Biochemist: The target is a PerC family transcriptional regulator from Kluyvera: MSAEINALIVLAQLNETKGFYRRALRLWREISTHFDADKAQCRLASEKIDNCSLHLRIKSPHDAPAGNDKKQHVERDKLKIQQLLKQGYSIKEVQHMTGRSSAFIYKYNPRSKPIH

The starting binder is a nanobody, numbered sequentially along its chain: QVQLQESGGGLVQAGGSLRLSCAVSGSSFIILVTGWYRQAPGKQREFVASILLGGIATYRDSVKGRFTISRDNAKNTVYLQMNSLKPEDTAVYYCNAILVNRGGDFTIYTYWGQGTQVTVSS

A model of the two together, with the target as the first chain:
């Protein structure tokens, strides 16, 4: 509801003030995809995602070590993708949240849900 | 364990005043949003007022100017000052708190009180 969105916004701002940009980024992403978020809240979240990402200097996926590290991340990311899709997030939202390709996400889709 | 304890309800004549309190107790937490909802018999629960950690308050239109929400962060208590009460304000009033544990995960938790009866006689 709107109270939950306001709570998430307050928590995200609190984490930014403390310099916890990774935590803040996760919260702003959750806000931007929240069912109850209005246009102004989504715009705010989008601006904050960009700002937090700048502070973190997030590396692209191609900077990640090759081989076994990707395999272990596969199992972690599989479970997260299945959870997010079950909660009703779109494929594009799940790509943004996980950094995985649409092909990877489709591979682990636990059921057919409205996707776009 | 987090517990919400409401107090201050009762019977009052129209035009009168009541002050509701909701004390939030338990282990280490931060209250992000807290407020009041009410439910009259046969009706759905409706929003009355809320207040953010930073002090920004929001009210249902029908209570603006008559009700004032405040919070005491040191006591983890939220208050609802209800003035110029009307029979239409008769309901069970529930406090609500949305909080996070100071331990630093991102999970928010929502808690409700058990409710306090407010009865406004004409």
């Amino acid at each position: 509801m709107s109270a939950e969105i306001n709570a998430l916004i307050v928590l995200a701002q609190l984490n930014e003030t403390k310099g916890f940009y990774r935590r803040a980024l996760r919260l702003w992403r959750e806000i931007s995809t929240h069912f109850d978020a209005d246009k102004a809240q989504c715009r705010l979240a989008s601006e904050k995602i960009d700002n937090c990402s700048l502070h973190l200097r997030i590396k692209s996926p191609h900077d990640a070590p090759a081989g076994n590290d990707k395999k272990q991340h596969v199992e972690r990311d599989k479970l997260k993708i299945q959870q997010l899709l079950k909660q009703g997030y779109s494929i594009k939202e799940v790509q943004h949240m996980t950094g995985r390709s649409s092909a990877f996400i489709y591979k682990y889709n636990p059921r057919s849900k409205p996707i776009h | 364990q987090v517990q919400l304890q409401e107090s201050g309800g009762g019977l009052v004549q129209a035009g009168g005043s009541l002050r509701l309190s909701c004390a939030v107790s338990g282990s280490s937490f931060i209250i992000l949003v807290t407020g009041w909802y009410r439910q009259a018999p046969g009706k759905q629960r409706e929003f009355v007022a809320s207040i953010l950690l930073g002090g920004i308050a929001t009210y249902r239109d029908s209570v603006k100017g008559r009700f004032t929400i405040s919070r005491d962060n040191a006591k983890n208590t939220v208050y609802l000052q209800m003035n110029s009460l009307k029979p239409e304000d008769t309901a069970v009033y529930y406090c609500n708190a949305i909080l996070v544990n100071r331990g630093g995960d991102f999970t928010i938790y929502t808690y409700w009180g058990q409710g306090t009866q407010v009865t406004v006689s004409s």

Where do they meet?

Structural biologist: Mainly along the target's first helix. Binder residues Leu32 and Val33 in CDR1, Leu52 and Leu53 in CDR2, and Ile98, Val100 and Ile108 in CDR3 cover its largely nonpolar face: Ala3, Asn6, Ala7, Leu8, Val10 and Leu11. Binder Phe106 reaches target Arg23, Arg26 and Leu27. All structures and outcomes here are computed, not measured.

Biochemist: The starting design is our first template. Does the Leu32Thr, Gly104Ser candidate still hold onto the target as well?

Structural biologist: No, it is predicted to hold on far less well, with no reliable pose. In the template, Leu32 rests against target Ala7, Val10 and Leu11, while Gly104 only grazes target Arg23. Smaller, polar threonine probably covers that hydrophobic patch poorly, though either replacement could contribute.

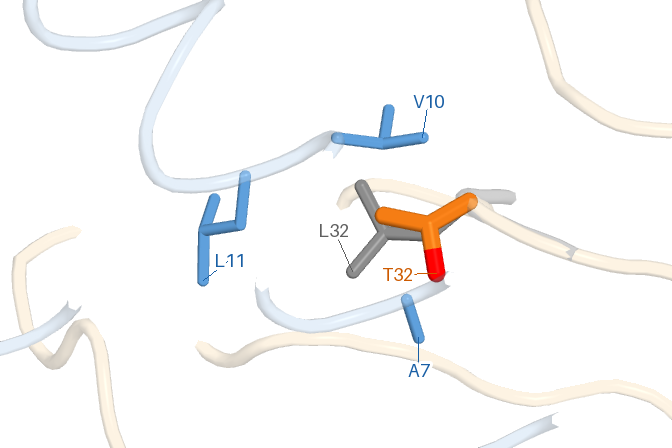
Leu32Thr overlaid on the template's pose, with the old side chain gray, the new one orange, and target Ala7, Val10 and Leu11 blue. Dashes in these pictures mark polar contacts in a single prediction; some don't hold up in repeat predictions, and the text doesn't count them.

Biochemist: How does Asp105Leu with Ile108Leu compare with the template in predicted affinity?

Structural biologist: It outperforms the template and takes its place. Binder Asp105 has no steady contact, whereas Leu105 meets target Phe20 and makes a backbone hydrogen bond to Asn15. Binder position 108 touches target Leu8 either way, so the added nonpolar contact at 105 seems the likelier explanation.

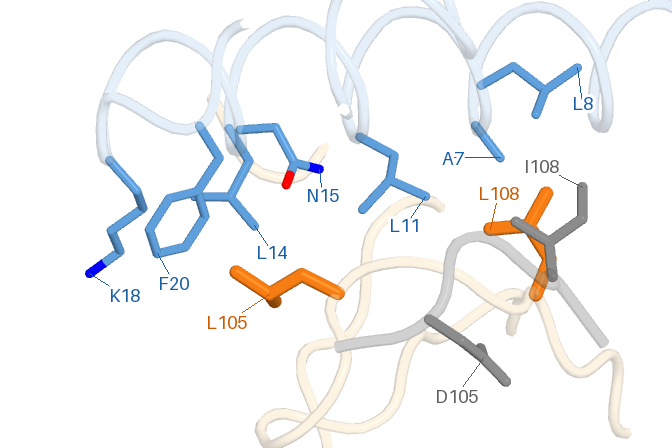
Asp105Leu and Ile108Leu with target Leu8, Asn15 and Phe20.

Biochemist: What do Phe106Tyr and Leu108Ala do to binding?

Structural biologist: They weaken predicted binding, so the template stays. The binder's ring at 106 moves from target Arg26 to Arg23, and Ala108, presumably too short, loses target Leu8. A new contact between binder Leu105 and target Leu14 apparently fails to compensate.

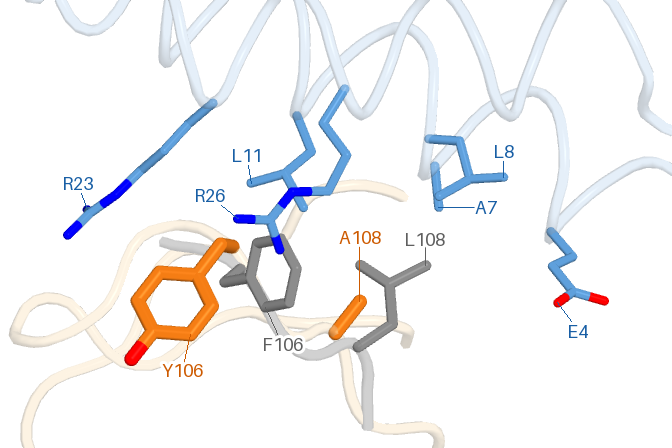
Phe106Tyr and Leu108Ala with target Leu8, Arg23 and Arg26.

Biochemist: Does binding get worse or better with Leu32Ile and Leu105Ile?

Structural biologist: Far worse, the prediction says, and no dependable pose emerges. The template's Leu32 covers target Ala7, Val10 and Leu11, and its Leu105 meets Asn15 and Phe20. Isoleucine is similarly hydrophobic but branches nearer the backbone, suggesting that shape matters at one or both positions.

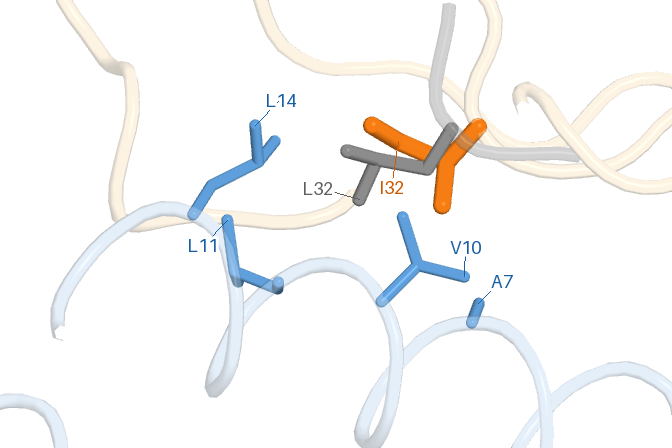
Leu32Ile with target Ala7, Val10, Leu11 and Leu14.

Biochemist: Briefly, how do Leu32Ile, Leu52Phe, Ile98Val and Phe106Met change binding?

Structural biologist: They erode modelled binding. Binder Ile32 loses target Leu11, Val98 loses Ala3 and only brushes Ala7, and binder Val33 loses Asn6. Binder Phe52 keeps target Asn6 and Val10, while Met106 adds Arg23 and Leu27 to Arg26. Thinner coverage of the first helix plausibly outweighs those additions.

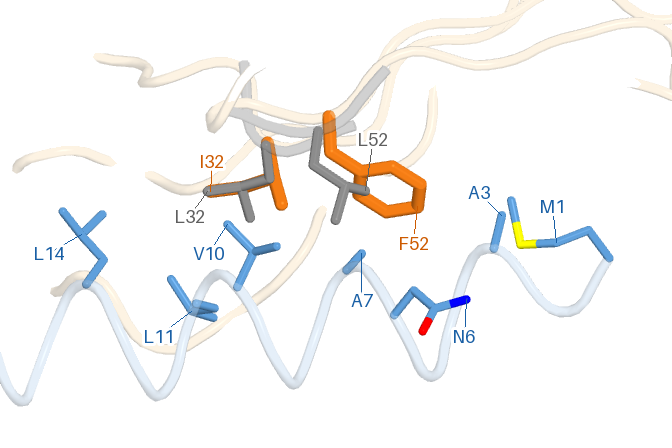
Leu32Ile and Leu52Phe with target Asn6, Ala7, Val10 and Leu11.

Biochemist: Does the Leu52Thr, Leu99Ala candidate hold on as well as the template?

Structural biologist: Yes, and even better in the prediction, so it becomes the template. Binder Thr52 retains target Asn6 and Val10, and position 99 has no steady contact either way. The framework now joins in: its Tyr37 hydrogen-bonds to the backbone of target Ala3, and its Phe47 lies against Met1 and Ser2. A smaller residue at 52 may let the helix settle closer.

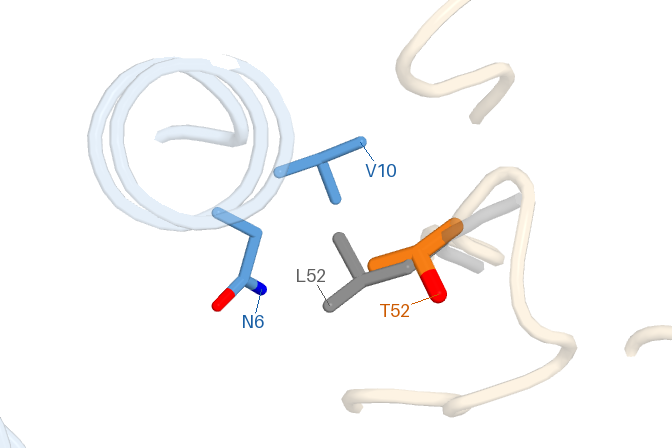
Leu52Thr with target Asn6 and Val10, the old binder overlaid on the new pose.

Biochemist: How does Gly54Asn with Gly104Leu compare in predicted affinity?

Structural biologist: It matches the template closely and is not kept. Binder Asn54 skims target Val10 and Gln13. Binder Leu104 preserves glycine's backbone hydrogen bond to target Arg23 and adds contact with Tyr89, without evident benefit.

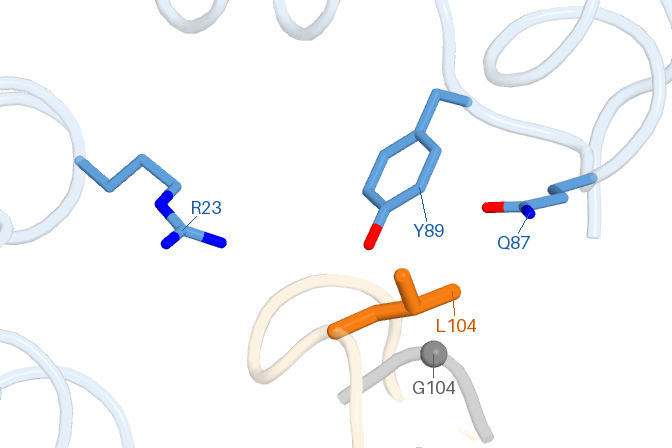
Gly104Leu with target Arg23, Gln87 and Tyr89.

Biochemist: What do Val33Arg and Phe106Arg do to binding?

Structural biologist: They greatly weaken predicted binding, leaving the pose uncertain. The template's Val33 sits against target Asn6 and Ala7, probably with little room for arginine. Its Phe106 lies on target Arg23, which could repel another positive charge.

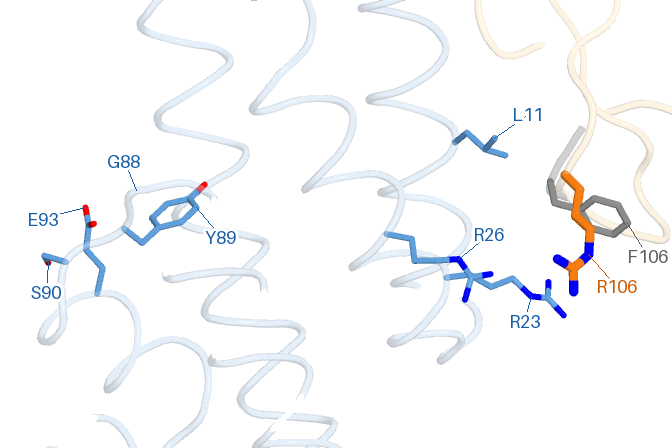
Phe106Arg with target Leu11, Arg23 and Arg26.

Biochemist: Is binding worse or better with Leu32Ile and Leu105Tyr?

Structural biologist: Far worse, as modelled. Binder Ile32 again misses target Leu11. Tyr105, perhaps too bulky, loses the hydrogen bond to target Asn15 and the Lys18 contact that leucine makes in this template. Binder Val33 and Leu53 also let go of target Asn6 and Val10, respectively.

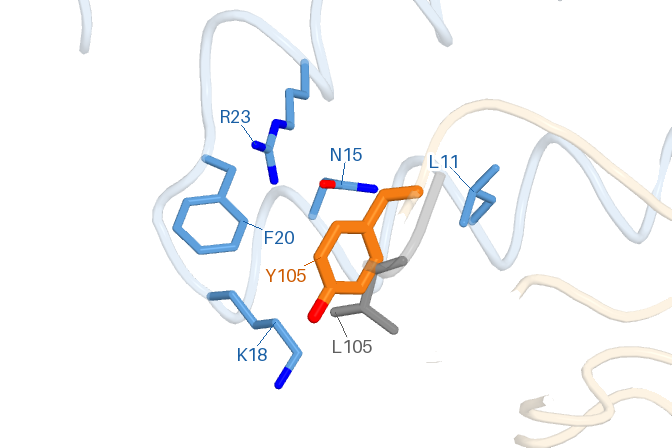
Leu105Tyr with target Asn15, Lys18 and Phe20.

Biochemist: How do Leu32Tyr and Leu53Thr change binding?

Structural biologist: They erode predicted binding severely, and the binder cannot be placed reliably. Both template leucines touch target Val10. Tyrosine may crowd that patch while threonine covers less of it, but there are no trustworthy new contacts to confirm this.

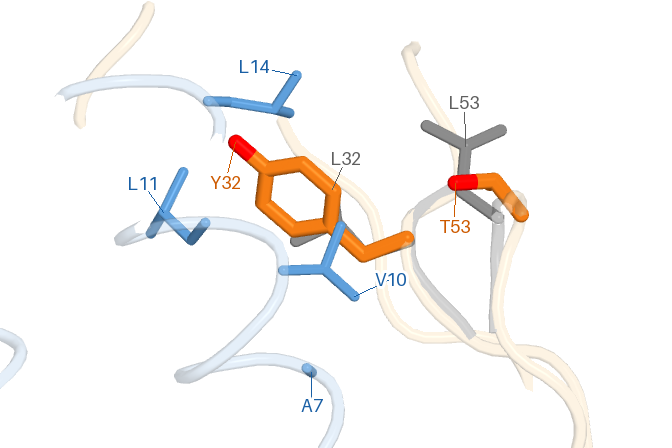
Leu32Tyr and Leu53Thr overlaid on the template's pose, with target Ala7, Val10 and Leu11.

Biochemist: Does the Ile98Thr, Gly104Ser candidate hold on as well as the template?

Structural biologist: No, it is expected to hold on less well. Binder Thr98 keeps target Ala7 but loses Ala3, suggesting this spot prefers isoleucine's longer nonpolar reach. Ser104 retains the backbone bond to target Arg23, while binder Phe47 and Phe106 lose Ser2 and Arg23, respectively.

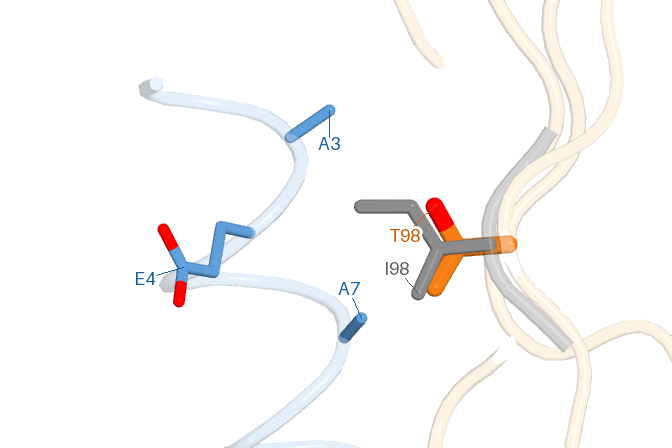
Ile98Thr with target Ala3, Glu4 and Ala7.

Biochemist: How does a candidate with Leu32Phe, Thr52Pro, Ile98Phe and Leu105Val compare in predicted affinity?

Structural biologist: It falls far short of the template, with no credible pose. All four original residues touch the target. Rings at binder positions 32 and 98 could clash around target Ala7, proline could distort CDR2, and valine may not reach target Lys18. These effects cannot be separated.

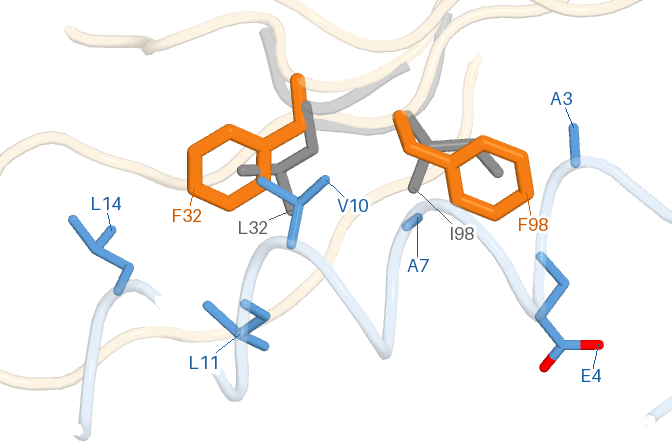
Leu32Phe and Ile98Phe with target Ala3, Ala7, Val10 and Leu11.

Biochemist: What do Ile98Leu and Val100Asp do to binding?

Structural biologist: They sharply weaken computed binding, and the pose is unresolved. The template's Ile98 covers target Ala3 and Ala7, and its Val100 covers Leu11. Burying a charged aspartate against leucine is probably costly, and altered branching at 98 may add to that.

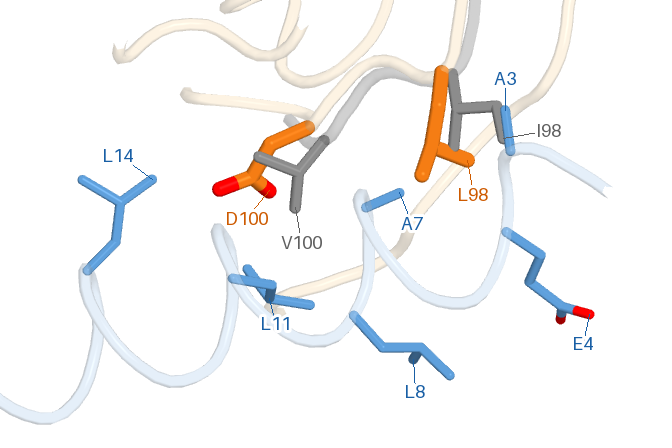
Ile98Leu and Val100Asp overlaid on the template's pose, with target Ala3, Ala7 and Leu11.

Biochemist: Does binding get worse or better with Gly54Asn, Ala57Leu, Asn101Ile and Phe106Glu?

Structural biologist: Better, by prediction, and this becomes the template. Binder Glu106 lies against target Arg23 as phenylalanine does, but adds a salt bridge. Binder Asn54 only grazes target Val10 and Gln13, and positions 57 and 101 make no steady contact before or after. Charge pairing is the likeliest cause, though no candidate isolates it.

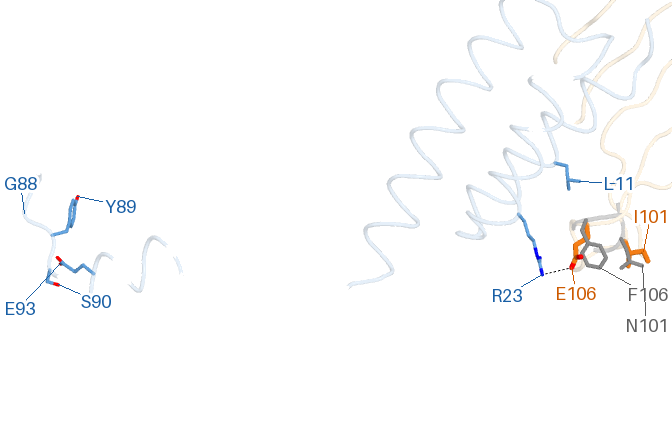
Phe106Glu and Asn101Ile with target Leu11, Arg23 and Tyr89.

Biochemist: How do Ile56Leu and Gly104Leu change binding?

Structural biologist: They leave predicted binding about as is, so the template stays. The pose shifts, binder Leu56 begins to brush target Asn6, and position 104 goes from grazing target Arg23 to a backbone hydrogen bond with it, for no apparent net gain.

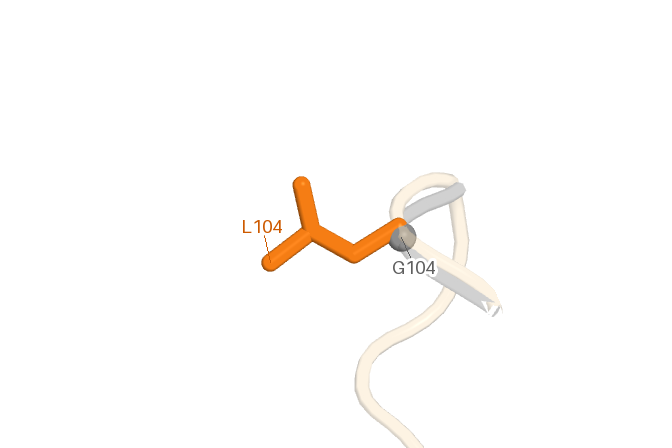
Gly104Leu, with the old binder overlaid on the new pose and no target residue close enough to draw.

Biochemist: Does the Gly103Ser, Thr107Arg candidate hold on as well as the template?

Structural biologist: Yes, about as well in the prediction, and it is not kept. Neither binder position touches the target steadily before or after, which probably explains the tolerance.

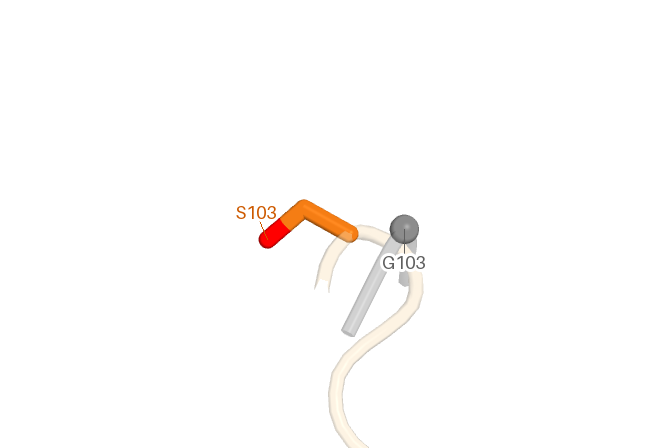
Gly103Ser, with no target residue close enough to draw.

Biochemist: Which design is best overall?

Structural biologist: The one carrying Leu52Thr, Gly54Asn, Ala57Leu, Leu99Ala, Asn101Ile, Asp105Leu, Phe106Glu and Ile108Leu. It is predicted to bind far better than the start, with moderate confidence in its interface: QVQLQESGGGLVQAGGSLRLSCAVSGSSFIILVTGWYRQAPGKQREFVASITLNGILTYRDSVKGRFTISRDNAKNTVYLQMNSLKPEDTAVYYCNAIAVIRGGLETLYTYWGQGTQVTVSS

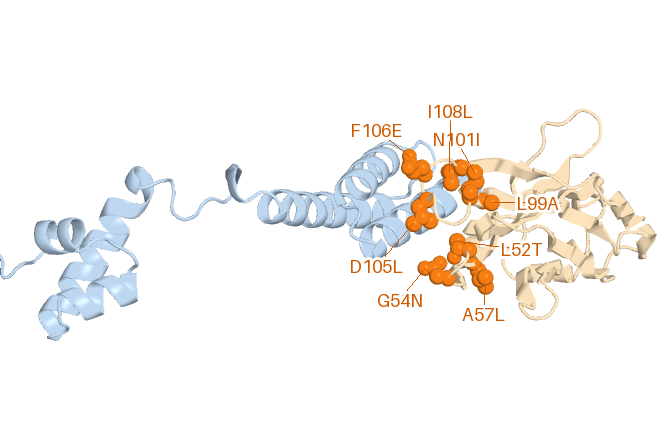
The final complex, with the target pale blue, the binder pale orange, and side chains that differ from the start as orange spheres.

Biochemist: So what does this target want from a binder?

Structural biologist: The predictions favor closely fitted aliphatic side chains along its first helix: binder Leu32 over target Ala7, Val10 and Leu11, Ile98 over Ala3, Glu4 and Ala7, and binder Val33, Leu53, Val100 and Leu108 around them. At the helix's start, they favor a compact binder Thr52, with framework Tyr37 and Phe47 engaged and Thr58 hydrogen-bonding to target Asn6. Farther along, they favor binder Leu105 against target Leu11, Leu14 and Lys18, with its backbone bond to Asn15, and an acidic residue at binder position 106 facing target Arg23.

They disfavor charge at binder positions 33 and 100, arginine at 106, and alanine at 108. Every candidate that replaces Leu32, Ile98 or Leu105 fares worse, even with an isomer. Since replacements always come in groups, each preference is an inference, but together they suggest that shape matters here as well as hydrophobicity.